Scientist: The target is a DUF3617 domain-containing protein from Ralstonia. Its site spans strands, helices and loops, with nonpolar and charged residues both present.

The target sequence is MKLWWSGMVLAGLAGLAACAQAQALTPGLWEGQVSFSVNGKPVAVPDEQGRSRTSVMHTDCLAAKDTADVRSTFERSFARDMPGCRITRWSHTLGTLKVAVSCDGTHTGGAGTMEASGPLSSTRFDIAGTSHVQHPQFGPMTSGFRYQGRYLGACKS

The starting minibinder, 73 residues long, is MSIIEKIKEKLKKYPGGKEIVELIERLEKEPGIVELFIKIPFDGSIVIMFMVKYGFSEKEIEEFLKYIFFERR

Colleague: All the structures and binding effects here come from computation, and none from measurement. Each round is compared with the baseline, the best design up to that point.

Scientist: What happens with the binder swaps I40->W/M49->Y?

Colleague: Predicted binding is essentially unchanged, so the starting design remains the baseline. Both positions are in the binder's third helix. Tryptophan rests on target F36, as isoleucine does. Tyrosine keeps methionine's contacts with target V38 and M141 but trades V133 and S143 for N39 and F138. The pose shifts, apparently accommodating the larger rings without benefit.

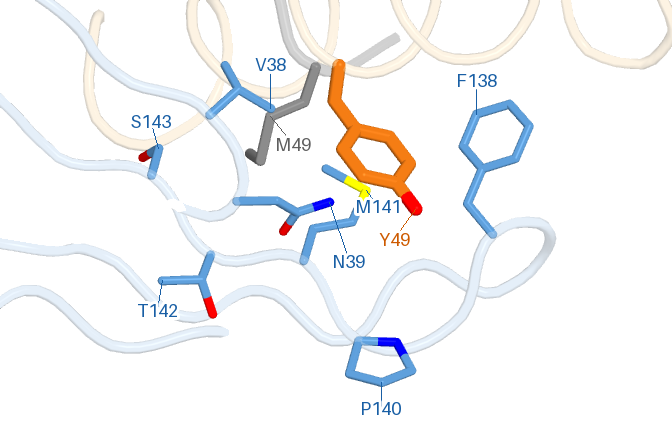
M49->Y, with the old side chain gray, the new one orange, and target residues including V38, F138 and M141 blue. Throughout, dashed lines are the polar contacts of just the one model drawn; the discussion ignores those that don't recur across predictions.

Scientist: And G32->D/V34->T?

Colleague: That design is expected to be a much stronger binder and becomes the baseline. The loop glycine hardly reaches the target, whereas aspartate forms a salt bridge with target K65, despite lying near the acidic D66. In the third helix, threonine keeps valine's contacts with target L62 and D66, loses T73, and adds a hydrogen bond to the backbone of A63. Either new polar interaction could help, and this round can't separate them.

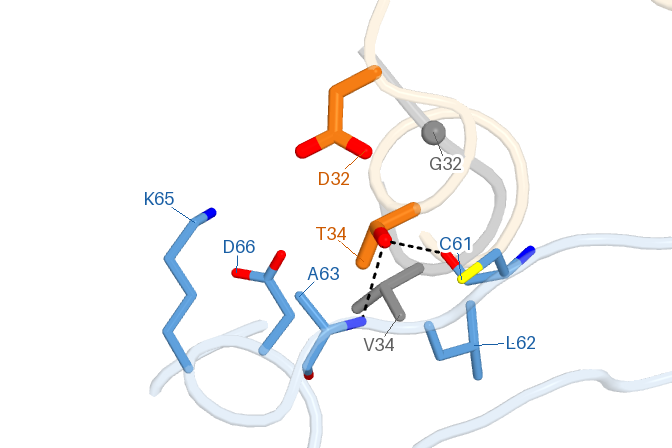
G32->D/V34->T near target L62, A63, K65 and D66, with the old binder laid onto the new pose.

Scientist: How does E62->V fare, in the fourth helix?

Colleague: It is predicted to bind about as tightly, so glutamate stays. Valine still meets target A44 and V45 and adds P46, but gives up a hydrogen bond to S52. The added nonpolar contact may offset the lost polar one.

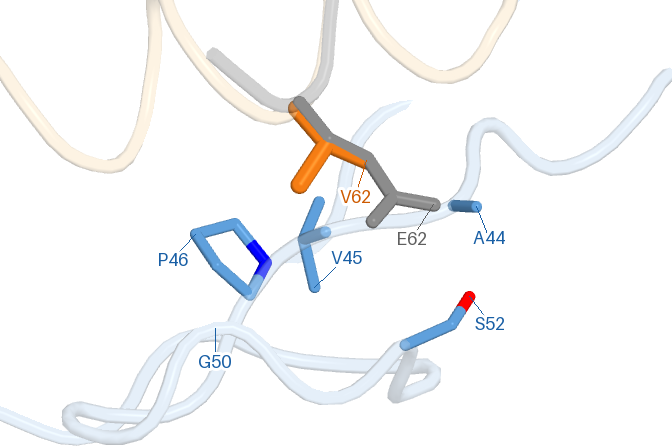
E62->V beside target A44, V45, P46 and S52.

Scientist: What about F37->P/S45->L, both in the third helix?

Colleague: By the model, this variant is far less likely to bind, and it is dropped. In the baseline, the phenylalanine lies against target D60, L62, F125 and Y147, while the serine touches F36 and makes a backbone hydrogen bond to S143. The variant has no reliable placement. Proline removes the ring and may distort the helix, and leucine may crowd the target's strands, so either could be responsible.

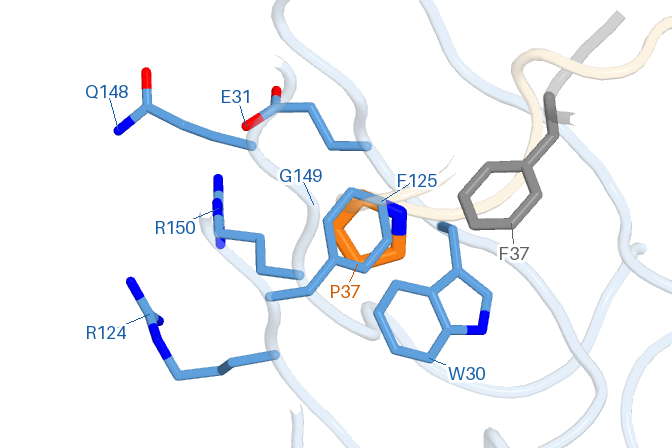
F37->P laid onto the earlier pose, near target W30, E31 and F125.

Scientist: What does T34->D do?

Colleague: Predicted binding is sharply reduced, so threonine is retained. Aspartate preserves the contacts with target L62 and D66 and the hydrogen bond to the A63 backbone, but it puts a negative charge beside D66. With the binder's D32 already nearby, repulsion is a plausible cause.

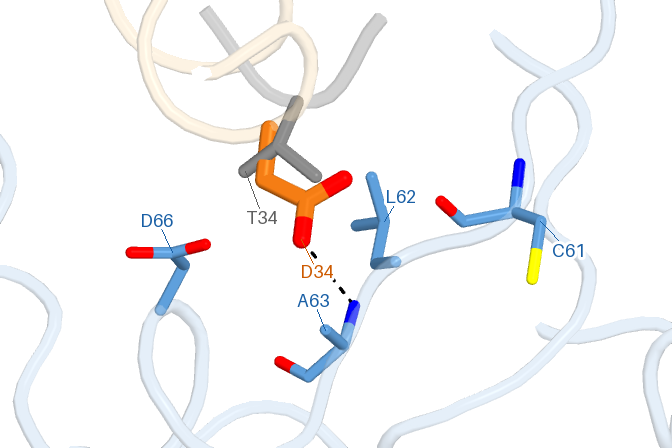
T34->D beside target L62, A63 and D66.

Scientist: And F69->S, in the fourth helix?

Colleague: It is expected to be a much weaker binder and isn't kept. The phenylalanine covers target V34, V56 and H58 on the strands. Serine only grazes V56 and H58, and the pose shifts. A small polar side chain probably can't replace the ring's broad nonpolar surface.

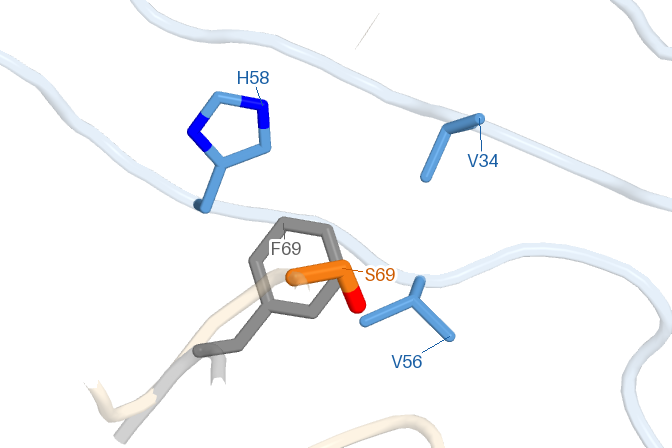
F69->S facing target V34, V56 and H58.

Scientist: Back in the third helix, how does I38->Q turn out?

Colleague: The model makes it far less likely to bind, so isoleucine stays. That side chain sits against T73 and F74 on a target helix, and with glutamine no dependable pose emerges. I'd infer that a polar amide is costly to bury beside the target's aromatic ring.

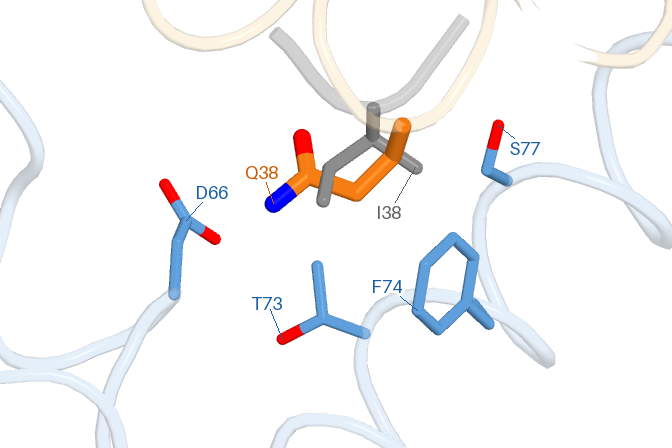
I38->Q laid onto the earlier pose, near target T73, F74 and S77.

Scientist: What comes of F42->Q/K53->R?

Colleague: Predicted binding is greatly reduced, and neither swap is kept. In the baseline, binder F42 nestles among target F74, F78, M114 and F145, while binder K53 lies along F138 and M141. The variant's position is uncertain. Putting an amide into that hydrophobic cluster looks more disruptive than exchanging two positive side chains, but the round doesn't isolate it.

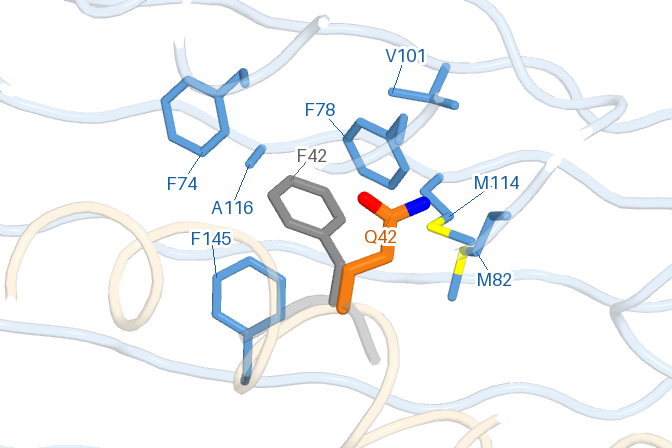
F42->Q laid onto the earlier pose, among target F74, F78, M114 and F145.

Scientist: And the pair E30->Q/I40->S?

Colleague: That one is much less likely to bind, by the model, so the baseline holds. The loop glutamate only brushes target R80, and the isoleucine only brushes F36, yet the variant can't be placed with confidence. Those light contacts don't explain so large a loss.

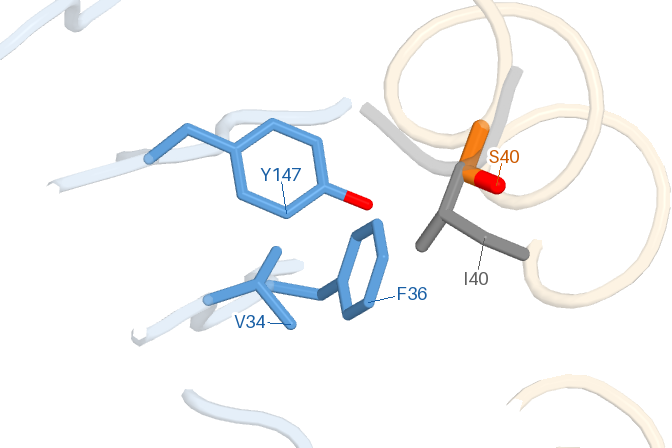
I40->S near target V34, F36 and Y147.

Scientist: How about F37->D/K39->Y?

Colleague: It is predicted to bind more weakly and is set aside. Aspartate loses the ring's contacts with target D60, L62, F125 and Y147, and just skims S77. Tyrosine gives up lysine's salt bridge to target D81 and scarcely reaches F145. Replacing an aromatic anchor with a charge is a likely cost, although the two swaps can't be judged separately here.

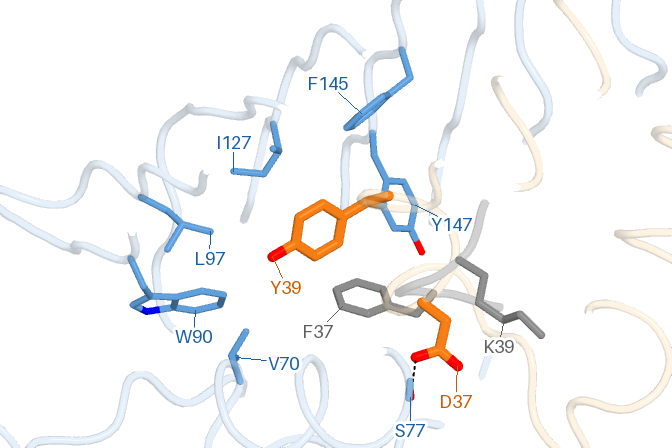
F37->D/K39->Y with target S77, F145 and Y147, the old binder laid onto the new pose.

Scientist: What does F69->I give?

Colleague: A weaker binder is expected, so phenylalanine remains. Isoleucine holds on to target H58 but loses V34 and V56. The penalty is smaller than with serine, which suggests that nonpolar character helps here and that the ring's reach matters as well.

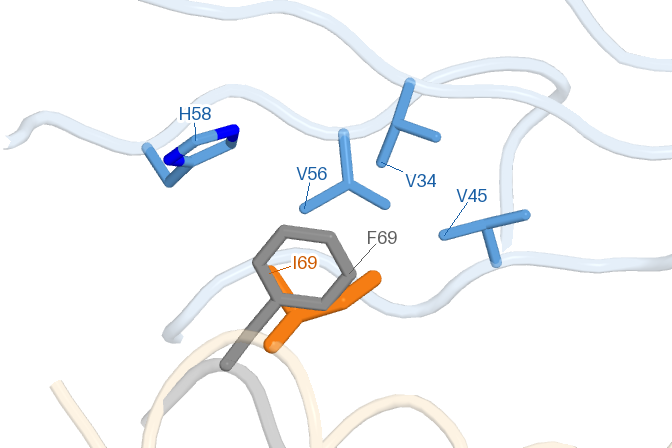
F69->I near target V34, V45, V56 and H58.

Scientist: And P41->I, within the third helix?

Colleague: Predicted binding is reduced, and proline stays. Proline touches target F145 and Y147, while isoleucine keeps only F145. The pose shifts, and binder F37 loses target L62 and F125. Although proline often disrupts helices, here it may set a local shape that seats its neighbours.

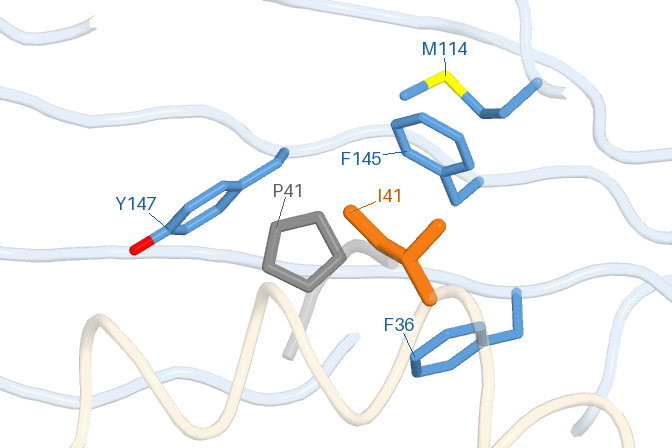
P41->I beside target F36, M114, F145 and Y147.

Scientist: What happens with P41->R/F42->A?

Colleague: By the model, binding is far less likely, so the pair is dropped. The original residues together cover target F74, F78, M114, F145 and Y147, and the variant has no trustworthy pose. Arginine brings a charge to that nonpolar surface and alanine removes a ring from it, so both could contribute.

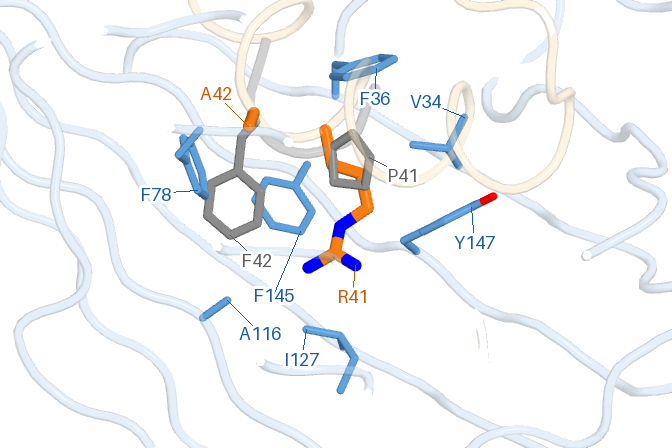
P41->R/F42->A laid onto the earlier pose, near target F78, F145 and Y147.

Scientist: How does D43->M fare, one position along?

Colleague: It is predicted to bind much more tightly and joins D32 and T34 in the baseline. The aspartate sits near target D81, another negative charge, whereas methionine is neutral and rests against target M82. The swap probably both relieves repulsion and buries nonpolar surface. Nearby, binder F42 trades target F74 and F145 for C103 and S131.

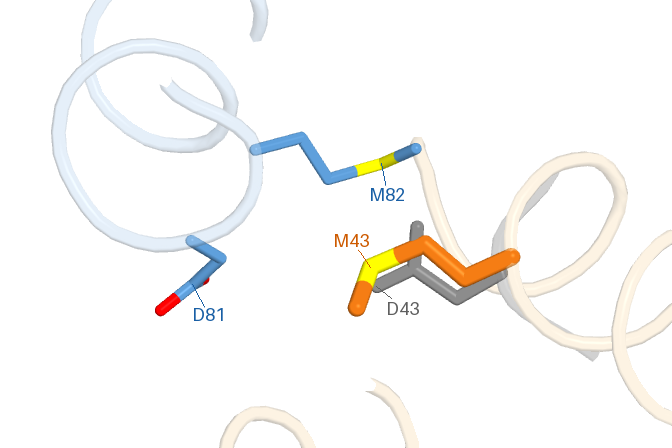
D43->M beside target D81 and M82.

Scientist: And K39->A, in the same helix?

Colleague: Predicted binding is improved, so alanine is carried forward too. Lysine touches target S77 and forms a salt bridge with D81, but it also lies near the positive R80. Alanine makes only glancing contact with S77 and F78. Elsewhere, binder E35 gains a salt bridge to target R76, and binder D32 regains one to K65 that is missing after the previous round. Less repulsion and better-seated neighbours may outweigh the lost bridge.

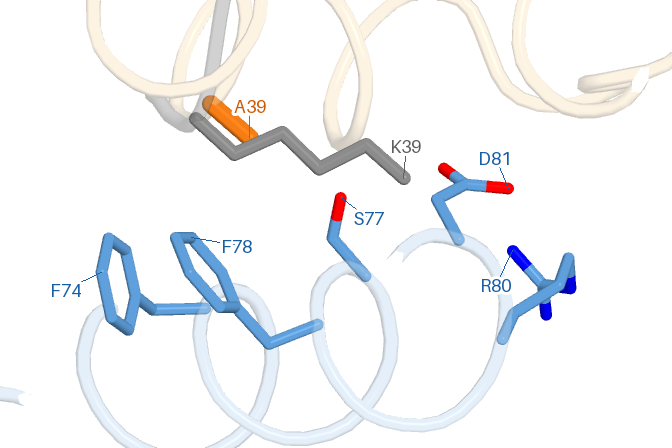
K39->A near target S77, F78, R80 and D81.

Scientist: What about P15->L, in a binder loop?

Colleague: That variant is predicted to bind more weakly, so proline is retained. The backbone hydrogen bond to target H135 survives, but the side chain moves from Q137 to P136, and binder L65 loses target F36. Proline's rigidity may help hold the loop, though the contacts alone don't settle it.

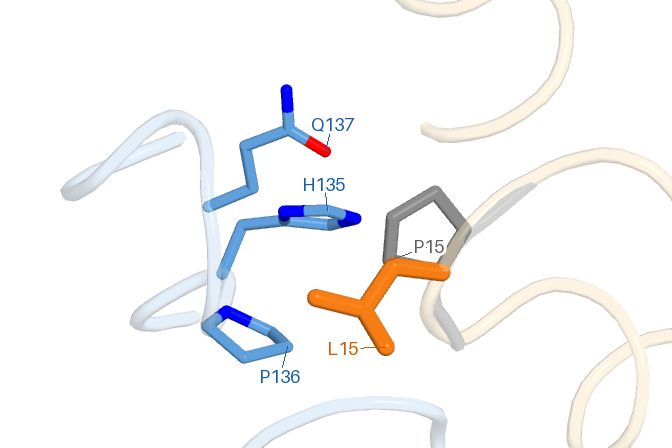
P15->L beside target H135, P136 and Q137.

Scientist: And F37->Y?

Colleague: Predicted binding is about the same, and the baseline keeps phenylalanine. Both rings meet the same target residues, including W30, H58, L62, F125 and Y147. Tyrosine adds a hydrogen bond to the backbone of target E31, which may only repay the cost of taking its hydroxyl out of water.

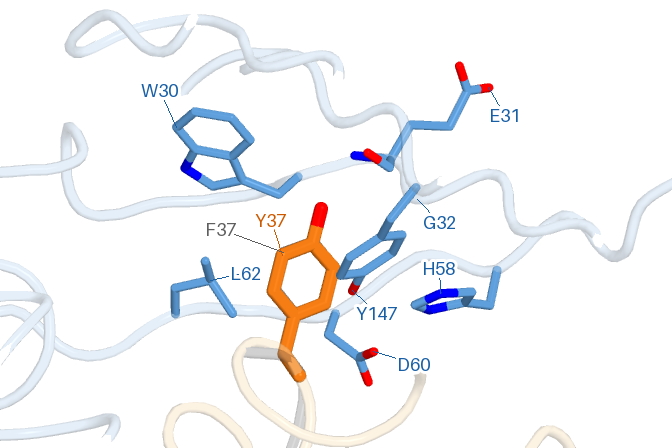
F37->Y among target W30, E31, H58, L62 and Y147.

Scientist: Which design ranks best overall?

Colleague: The one carrying G32->D/V34->T/K39->A/D43->M. It is expected to be a much stronger binder than the start, and its interface is modelled with confidence.

Its sequence is MSIIEKIKEKLKKYPGGKEIVELIERLEKEPDITELFIAIPFMGSIVIMFMVKYGFSEKEIEEFLKYIFFERR

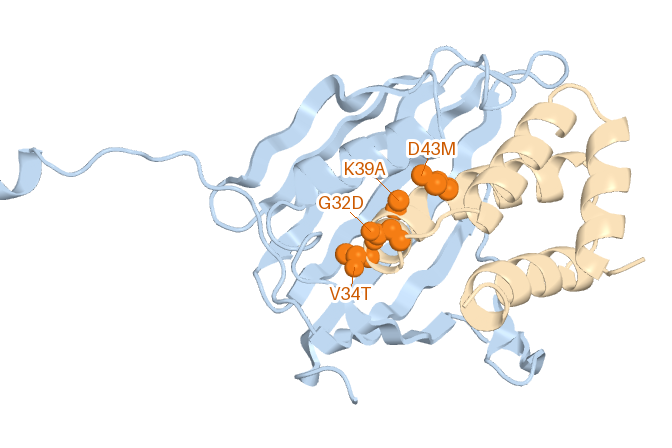
The final complex, with the target pale blue, the binder pale orange, and side chains that differ from the start as orange spheres.

Scientist: So what does this target want from a binder?

Colleague: The predictions favor a nonpolar face on the binder's third helix. That means an aromatic ring at 37 against the target's strands, isoleucine at 38 against its helix, proline at 41, and probably phenylalanine at 42 in the hydrophobic cluster, though that position changes only in paired swaps. Phenylalanine at 69 and proline at 15 support the interface from outside that helix. Position 62 accepts glutamate or valine, and 40 and 49 together tolerate larger rings.

Around that face, the predictions favor methionine at binder position 43, alanine over lysine at 39, and aspartate at 32 paired with threonine at 34. They argue against acids at 34 and 43, which face target D66 and D81, and against making the nonpolar anchors smaller or strongly polar.